The target is the FeS cluster biogenesis domain-containing protein from Bacillus.

Target sequence: MNITITEKAAEALKQKMKTPSSYIKLHYDTEGCGCSVDGVPVLWLVDSKNQEDEVVETNKYPILVEKSKKLFFDDCLTLDWNPNGTFQLKSANEILNGWMTLVDKTGRD

Starting nanobody, numbered sequentially along the chain: QLQLVESGGGLVQAGGSMRLSCAASRNIKYFQTGWHRQAPGKQRELVAKIFRRRLTYADSVKGRFTISRDNTKNTVYLQMNSLKVEDTAVYYCAALDSKESAEYWGQGTQVTVSS

Modelled complex:
């Protein structure tokens, strides 16, 4: 799994991260759909790495991905920034989620 | 090609309710669809969206606004309750075709909340 973060996305992440000890997680969210094939990729800011998390090294920040959910992502992904103030996750062939925010899941706020 | 036409905007008093509609020219069942808004002097912001049955709301509207979609009518709705003066903005309907990497926008509808 290879994730490329654009310069604009990296700058937006820097502005939204509160501490250097926080992690960025690419979460595959299946809540509300009842079917794993209908999940939605989302971005979380988290305090800690869980045992089920894998660290994916990128050209910028490392990104956590749940090991059991990696199969739901394409091998090559790009995390980009939209002019409308949201993130975009895409593969070579499609936009996987076009209007994402970084959701703060930390206990420190 | 996809056309989006918003309706339902206008003037409303604070505390009131308003429902926006967005009619799409064809089936949008598999599109990411949603509402964005731009207040004077502010950047455009995502208000609410539907993607694969997941509903997402901006924190400022959570609990007051509800997005829904009627796939038989190719229409997306935004029900706005407990409106505040700070909800005053131009509201835009948007849809994104993931496979074609194509993003479509309506012309916008003004919502003005008076105190």

All structures and binding effects described here come from computation, and none has been measured.

## Mutant 1: F51H

The swap F51H, in the binder's CDR2, is favored by the calculation and is carried forward. The phenylalanine lies against target V40 and N97, while the histidine keeps only the V40 contact. Elsewhere, binder Q32 leaves target W99 to hydrogen-bond with the backbone of target I95, and binder L46 meets W99. A smaller, more polar ring may better suit a patch that is only partly hydrophobic.

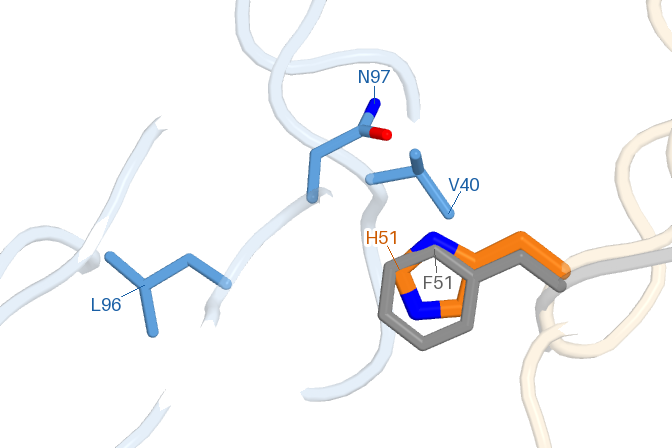
F51H with target V40, L96 and N97, the old side chain in gray, the new one in orange and the target's residues in blue. The close-ups each come from a single predicted structure, whose polar contacts are dashed; the description keeps to bonds found in a majority of the models.

## Mutant 2: L96F

L96F, in CDR3, comes out far behind the best design so far in the prediction, and the leucine stays. That leucine rests against two hydrophobic target residues, I95 and W99. With phenylalanine the model finds no reliable placement for the binder, so there are no new contacts to interpret. One plausible reading is that a broad, rigid ring does not fit this space.

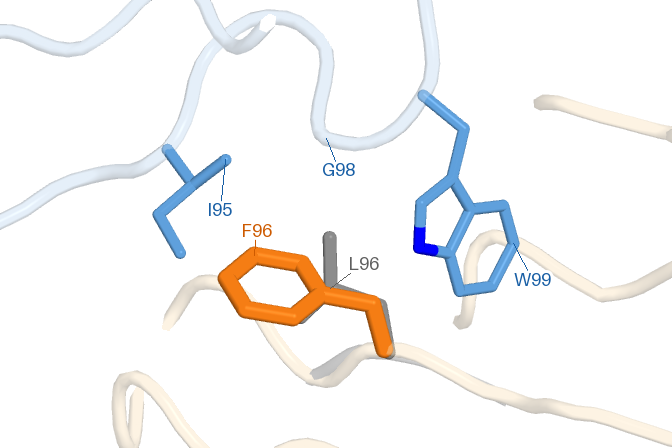
L96F laid onto the earlier design's pose, beside target I95, G98 and W99.

## Mutant 3: R53S

R53S, in CDR2, is predicted to be harmless, but it offers no gain and is not kept. Arginine touches G32 and C33 in a target loop, whereas serine reaches only C33. Binder K49 also loses its packing against target W99, and binder R52 against target V40. The unchanged outcome suggests that the design can spare these particular contacts.

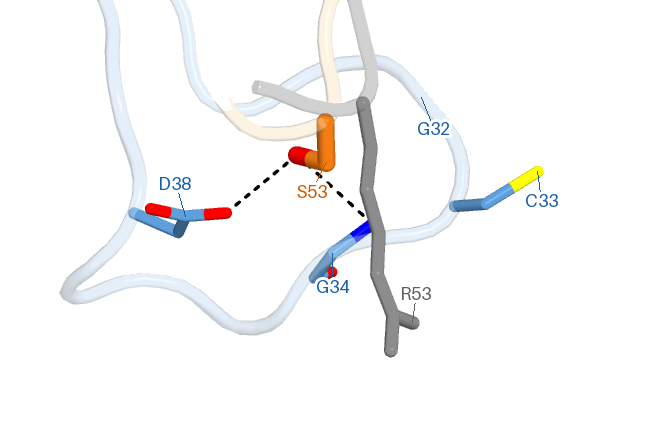
R53S next to target G32, C33, G34 and D38.

## Mutant 4: Q32E

With Q32E in CDR1, the mutant scores above the best design so far and takes its place. Glutamine hydrogen-bonds to the target backbone at I95 and G98. Glutamate bonds to the backbone at G98 and W99 and nestles against both, while binder H51 gains contact with target N97. The two side chains are nearly the same size, but a carboxylate offers two accepting oxygens, which probably match the backbone NH groups of this loop better.

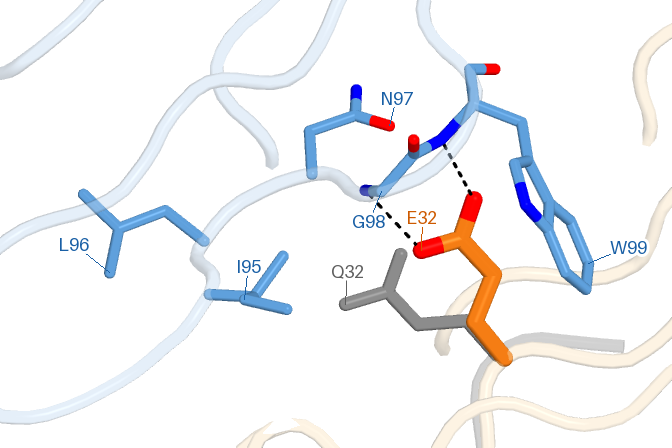
Q32E along the target stretch from I95 to W99.

## Mutant 5: S98F

The calculation strongly disfavors S98F, in CDR3, and the swap is dropped. Both residues touch target I95 and share a main-chain hydrogen bond with it, so the local contacts do not explain the result. Farther off, binder H51 and R52 lose target V40 and binder E103 loses its packing against target W99, although binder L96 gains target G98. Making room for the ring may disturb the fit across the interface.

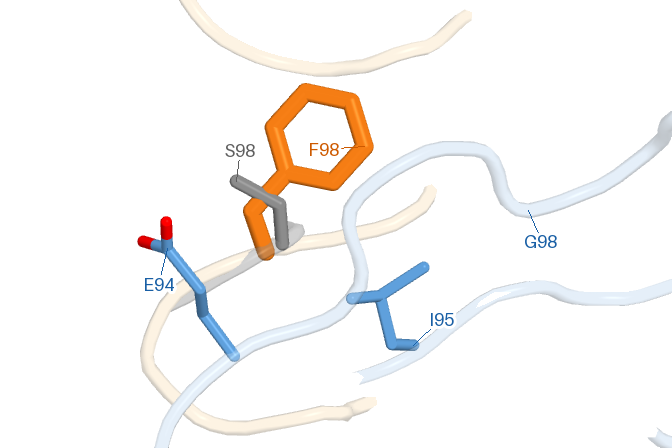
S98F with target E94, I95 and G98.

## Mutant 6: R53H

R53H, in CDR2, scores level with the best design so far, so arginine remains. In this model the arginine only grazes target G32. Histidine hydrogen-bonds to the backbone of target D29, E31 and D38 and sits against C33, G39 and V40. These added contacts bring no predicted benefit, perhaps because the new hydrogen bonds merely replace those the same groups would make with water.

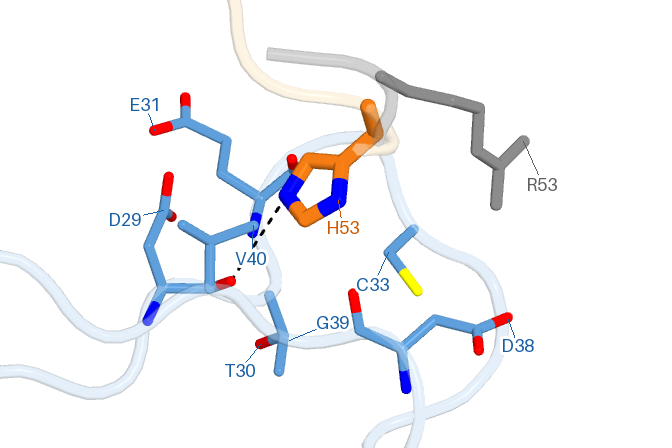
R53H among target D29, E31, C33, D38, G39 and V40.

## Mutant 7: K99V

The CDR3 swap K99V makes essentially no difference to the prediction and is set aside. Lysine and valine alike only brush target N93 and E94. When a long, charged side chain and a short, hydrophobic one fare the same, the likely reason is that neither contributes much to recognition.

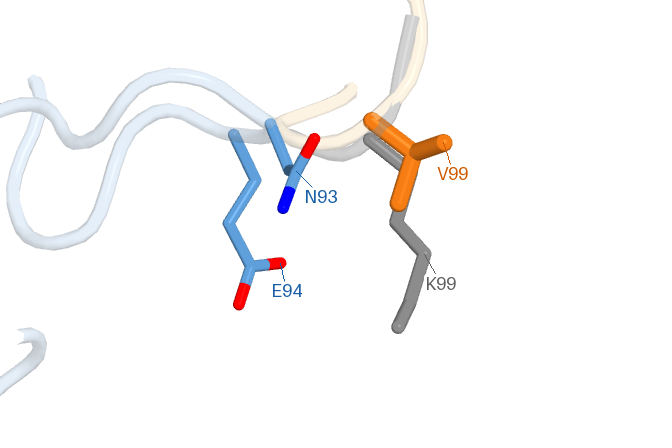
K99V near target N93 and E94.

## Mutant 8: H51N

H51N, in CDR2, is predicted to be harmful, and histidine is retained. The histidine contacts target V40 and N97 and hydrogen-bonds to the backbone of target L96. Asparagine bonds to the target backbone at I95 and L96 but gives up the packing, and the binder shifts its position.

In the new arrangement, binder R52 forms a salt bridge with target E94, binder E32 touches target I95, and binder K49 bonds to the backbone of target G98. However, E32 and K49 both lose their hydrogen bonds to the backbone of target W99, and binder L46 leaves target T86. The ring at position 51 seems to help seat the binder in a way that an amide cannot.

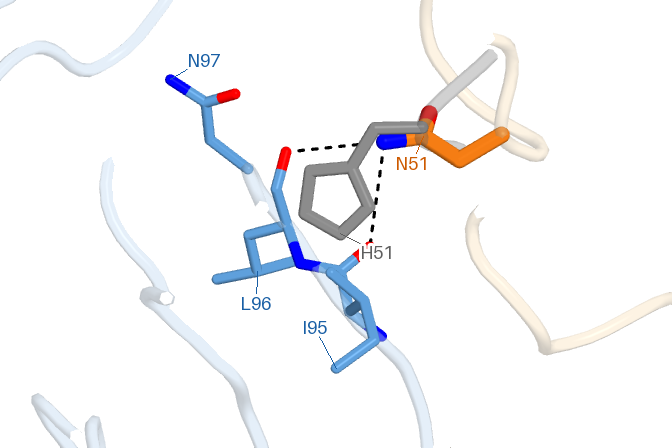
H51N with target I95, L96 and N97, the old binder laid onto the new pose.

## Mutant 9: T56N

T56N, in CDR2, is neither favored nor disfavored by the calculation and is not adopted. Threonine makes glancing contact with target T101, and asparagine finds no lasting partner. Binder H51 also slips off target V40 at no evident cost. Position 56 appears to lie too near the rim to matter much.

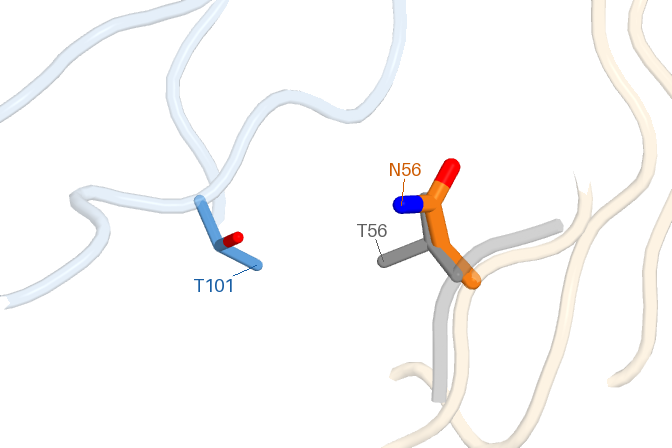
T56N beside target T101.

## Mutant 10: R53S

Repeated in a binder that now carries E32, R53S comes out even in the prediction and is again left out. The arginine's faint contact with target G32 gives way to an equally faint one between serine and target D38. Neither side chain seems to engage this loop firmly.

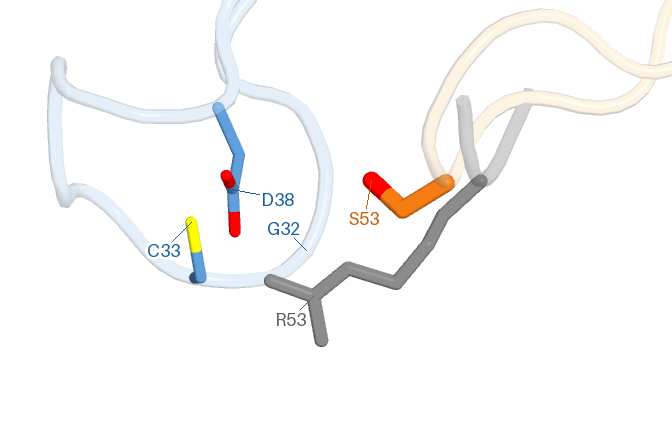
R53S with target G32, C33 and D38.

## Mutant 11: L96E

L96E, in CDR3, scores far below the best design so far and is discarded. Glutamate lies against target I95 and W99 just as leucine does, while binder H51 loses target V40. The probable cost is chemical: a carboxylate held between these hydrophobic neighbors must shed water, and neither offers it a compensating charge.

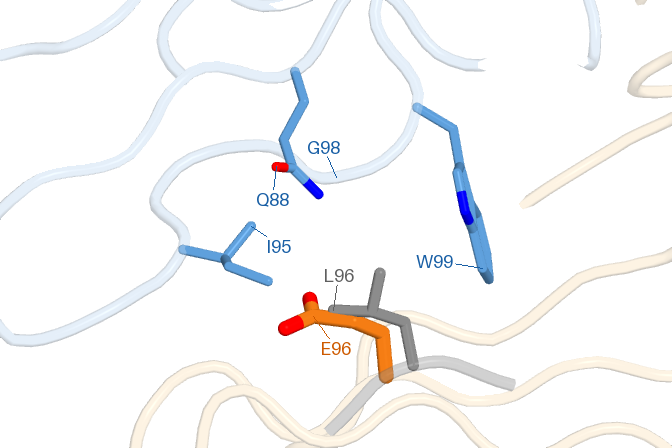
L96E amid target Q88, I95, G98 and W99.

## Mutant 12: S101M

S101M, in CDR3, is predicted to be helpful, and this mutant becomes the best design so far. Serine touches only target I95. Methionine keeps that contact and extends across target K90, N93 and E94. Although those residues are polar, their carbon atoms offer a surface that a long, flexible, nonpolar side chain can cover, which likely accounts for the gain.

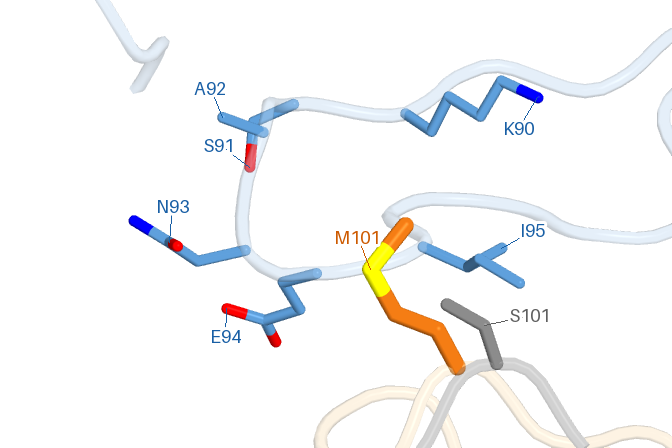
S101M against the target segment from K90 to I95.

## Mutant 13: R53S

With M101 in place, R53S is once more predicted to be neutral, and arginine stays. Here the arginine just reaches target D38, and serine has no consistent contact at all. Agreement across different backgrounds strengthens the inference that this CDR2 position needs neither length nor charge.

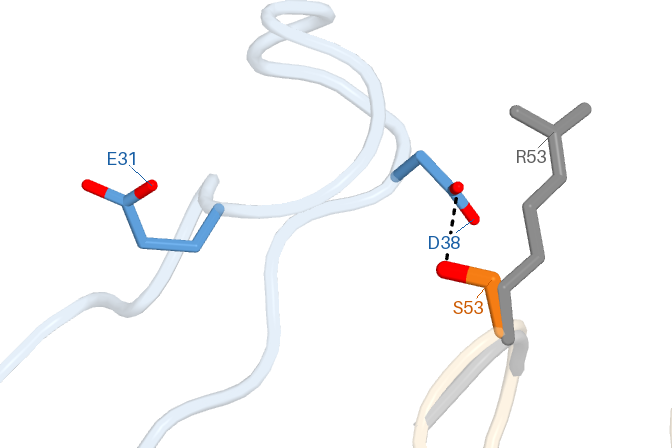
R53S near target E31 and D38.

## Mutant 14: R52H

The neighboring CDR2 swap, R52H, scores about the same as the best design so far and is not carried forward. Both side chains lean on target V40. The carbon chain of arginine and the ring of histidine apparently serve equally well there, so a full positive charge looks dispensable.

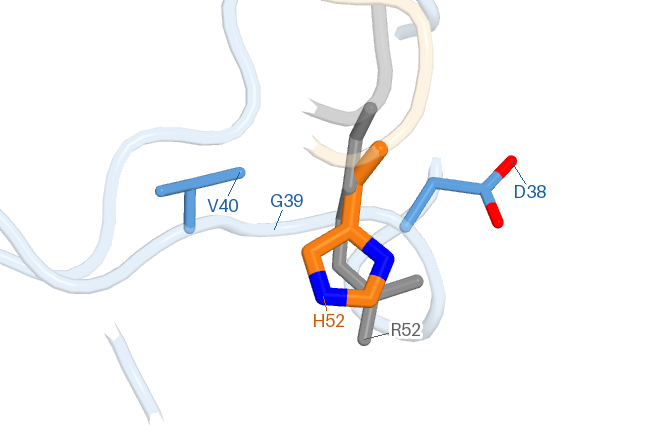
R52H with target D38, G39 and V40.

## Mutant 15: A102P

A102P, in CDR3, comes out behind in the prediction, so alanine is kept. Neither residue makes sustained contact with the target, which points to an indirect effect. Binder M101 loses target K90, while binder S98 gains packing against target I95. Proline restricts the backbone and removes its NH group, and may thereby distort the loop that presents the methionine.

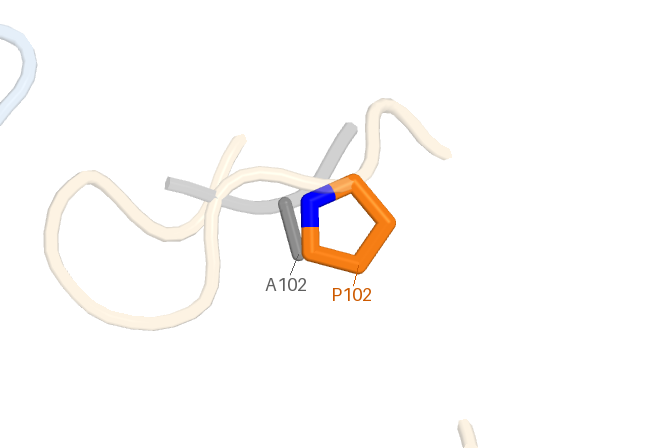
A102P, with no target residue close enough to be drawn.

## Mutant 16: T56S

The calculation is indifferent to T56S, in CDR2, and threonine remains. Removing the methyl group ends a marginal contact with target T101 and creates no stable new one. As with asparagine at this position, the result suggests that the contact is worth little.

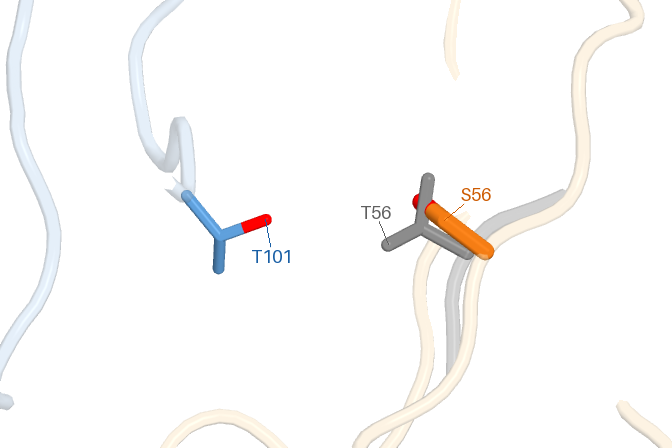
T56S beside target T101.

## Mutant 17: H51S

H51S, in CDR2, is predicted to be very harmful and is rejected. Histidine rests against target N97, whereas serine keeps no regular contact with the target. The losses spread: binder E32 gives up its packing against target G98 and its hydrogen bond to the backbone of target W99, and binder R52 leaves target V40. Together with the asparagine mutant, this suggests that a ring at position 51 supports contacts well beyond its own.

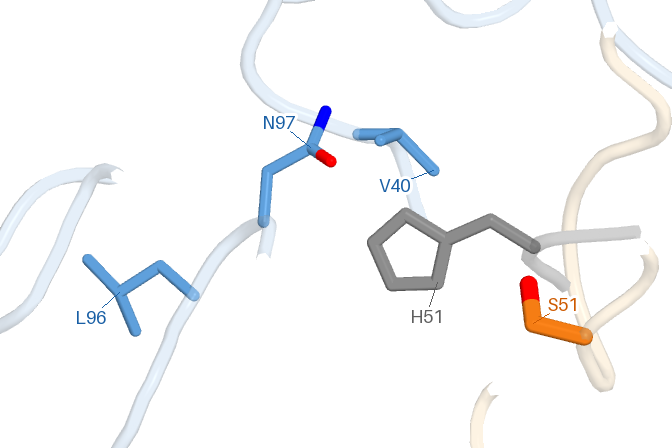
H51S with target V40, L96 and N97.

## Mutant 18: L96I

L96I, in CDR3, comes out ahead in the prediction and is kept. Isoleucine preserves the leucine's contacts with target I95 and W99 and adds target G98. Nearby, binder S98 gains a hydrogen bond to target E94, and binder M101 reaches target A92. Unlike phenylalanine or glutamate, isoleucine retains both the size and the aliphatic character of leucine, so the gain probably comes from a better-fitting shape, with the branch closer to the backbone.

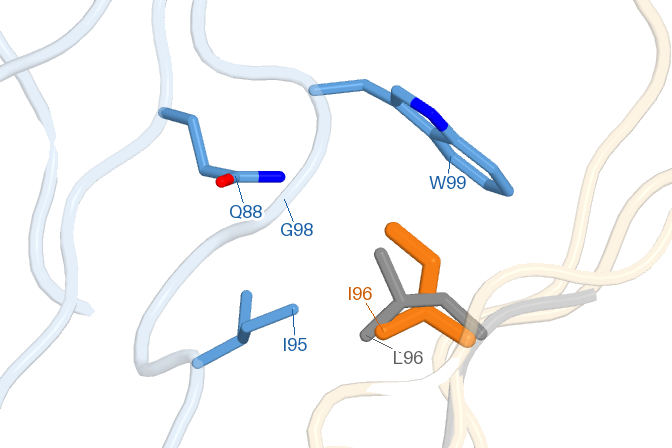
L96I amid target Q88, I95, G98 and W99.

## The final design and the target's preferences

The best design overall carries Q32E+F51H+L96I+S101M. It scores far above the starting nanobody, and its interface is predicted with confidence.

Final sequence: QLQLVESGGGLVQAGGSMRLSCAASRNIKYFETGWHRQAPGKQRELVAKIHRRRLTYADSVKGRFTISRDNTKNTVYLQMNSLKVEDTAVYYCAAIDSKEMAEYWGQGTQVTVSS

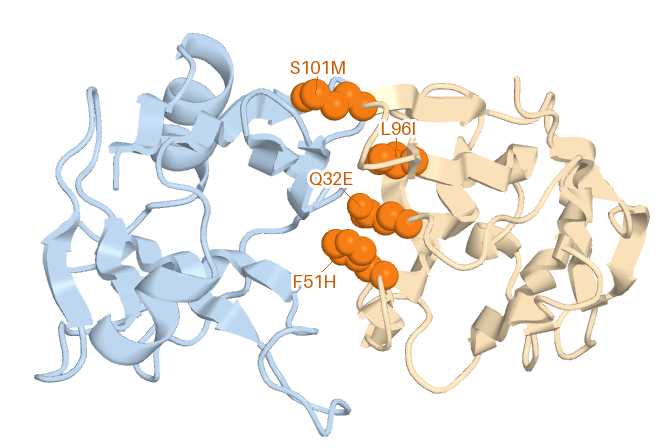
The whole final complex, with the target in pale blue, the binder in pale orange and the side chains of Q32E+F51H+L96I+S101M as orange spheres.

The predictions favor a binder that surrounds target W99 and covers the nearby I95. In the final model, binder E32, H36, L46, K49, A94, I96 and E103 all touch that tryptophan, although only positions 32 and 96 among them were varied. Position 96 does best with a branched aliphatic side chain, isoleucine ahead of leucine. Position 32 prefers glutamate to glutamine for hydrogen bonding to the target backbone at G98 and W99. Beside target I95, the favored combination is a small serine at binder position 98, paired main chain to main chain, and a long, flexible methionine at 101 that spreads toward target K90.

At target V40 and N97, the predictions favor a ring at binder position 51, with histidine ahead of phenylalanine. Binder R54 adds a salt bridge to target D29, though no mutant tests its worth. Binder positions 52, 53, 56 and 99 tolerate the swaps tried but gain nothing from them.

The calculation argues against an aromatic ring or a negative charge at binder position 96, a bulky ring at 98, small polar side chains at 51 and proline at 102. Extra contacts alone do not ensure better predicted binding. The gains come where a side chain's shape and polarity appear to match the target between K90 and W99 and at the adjoining V40.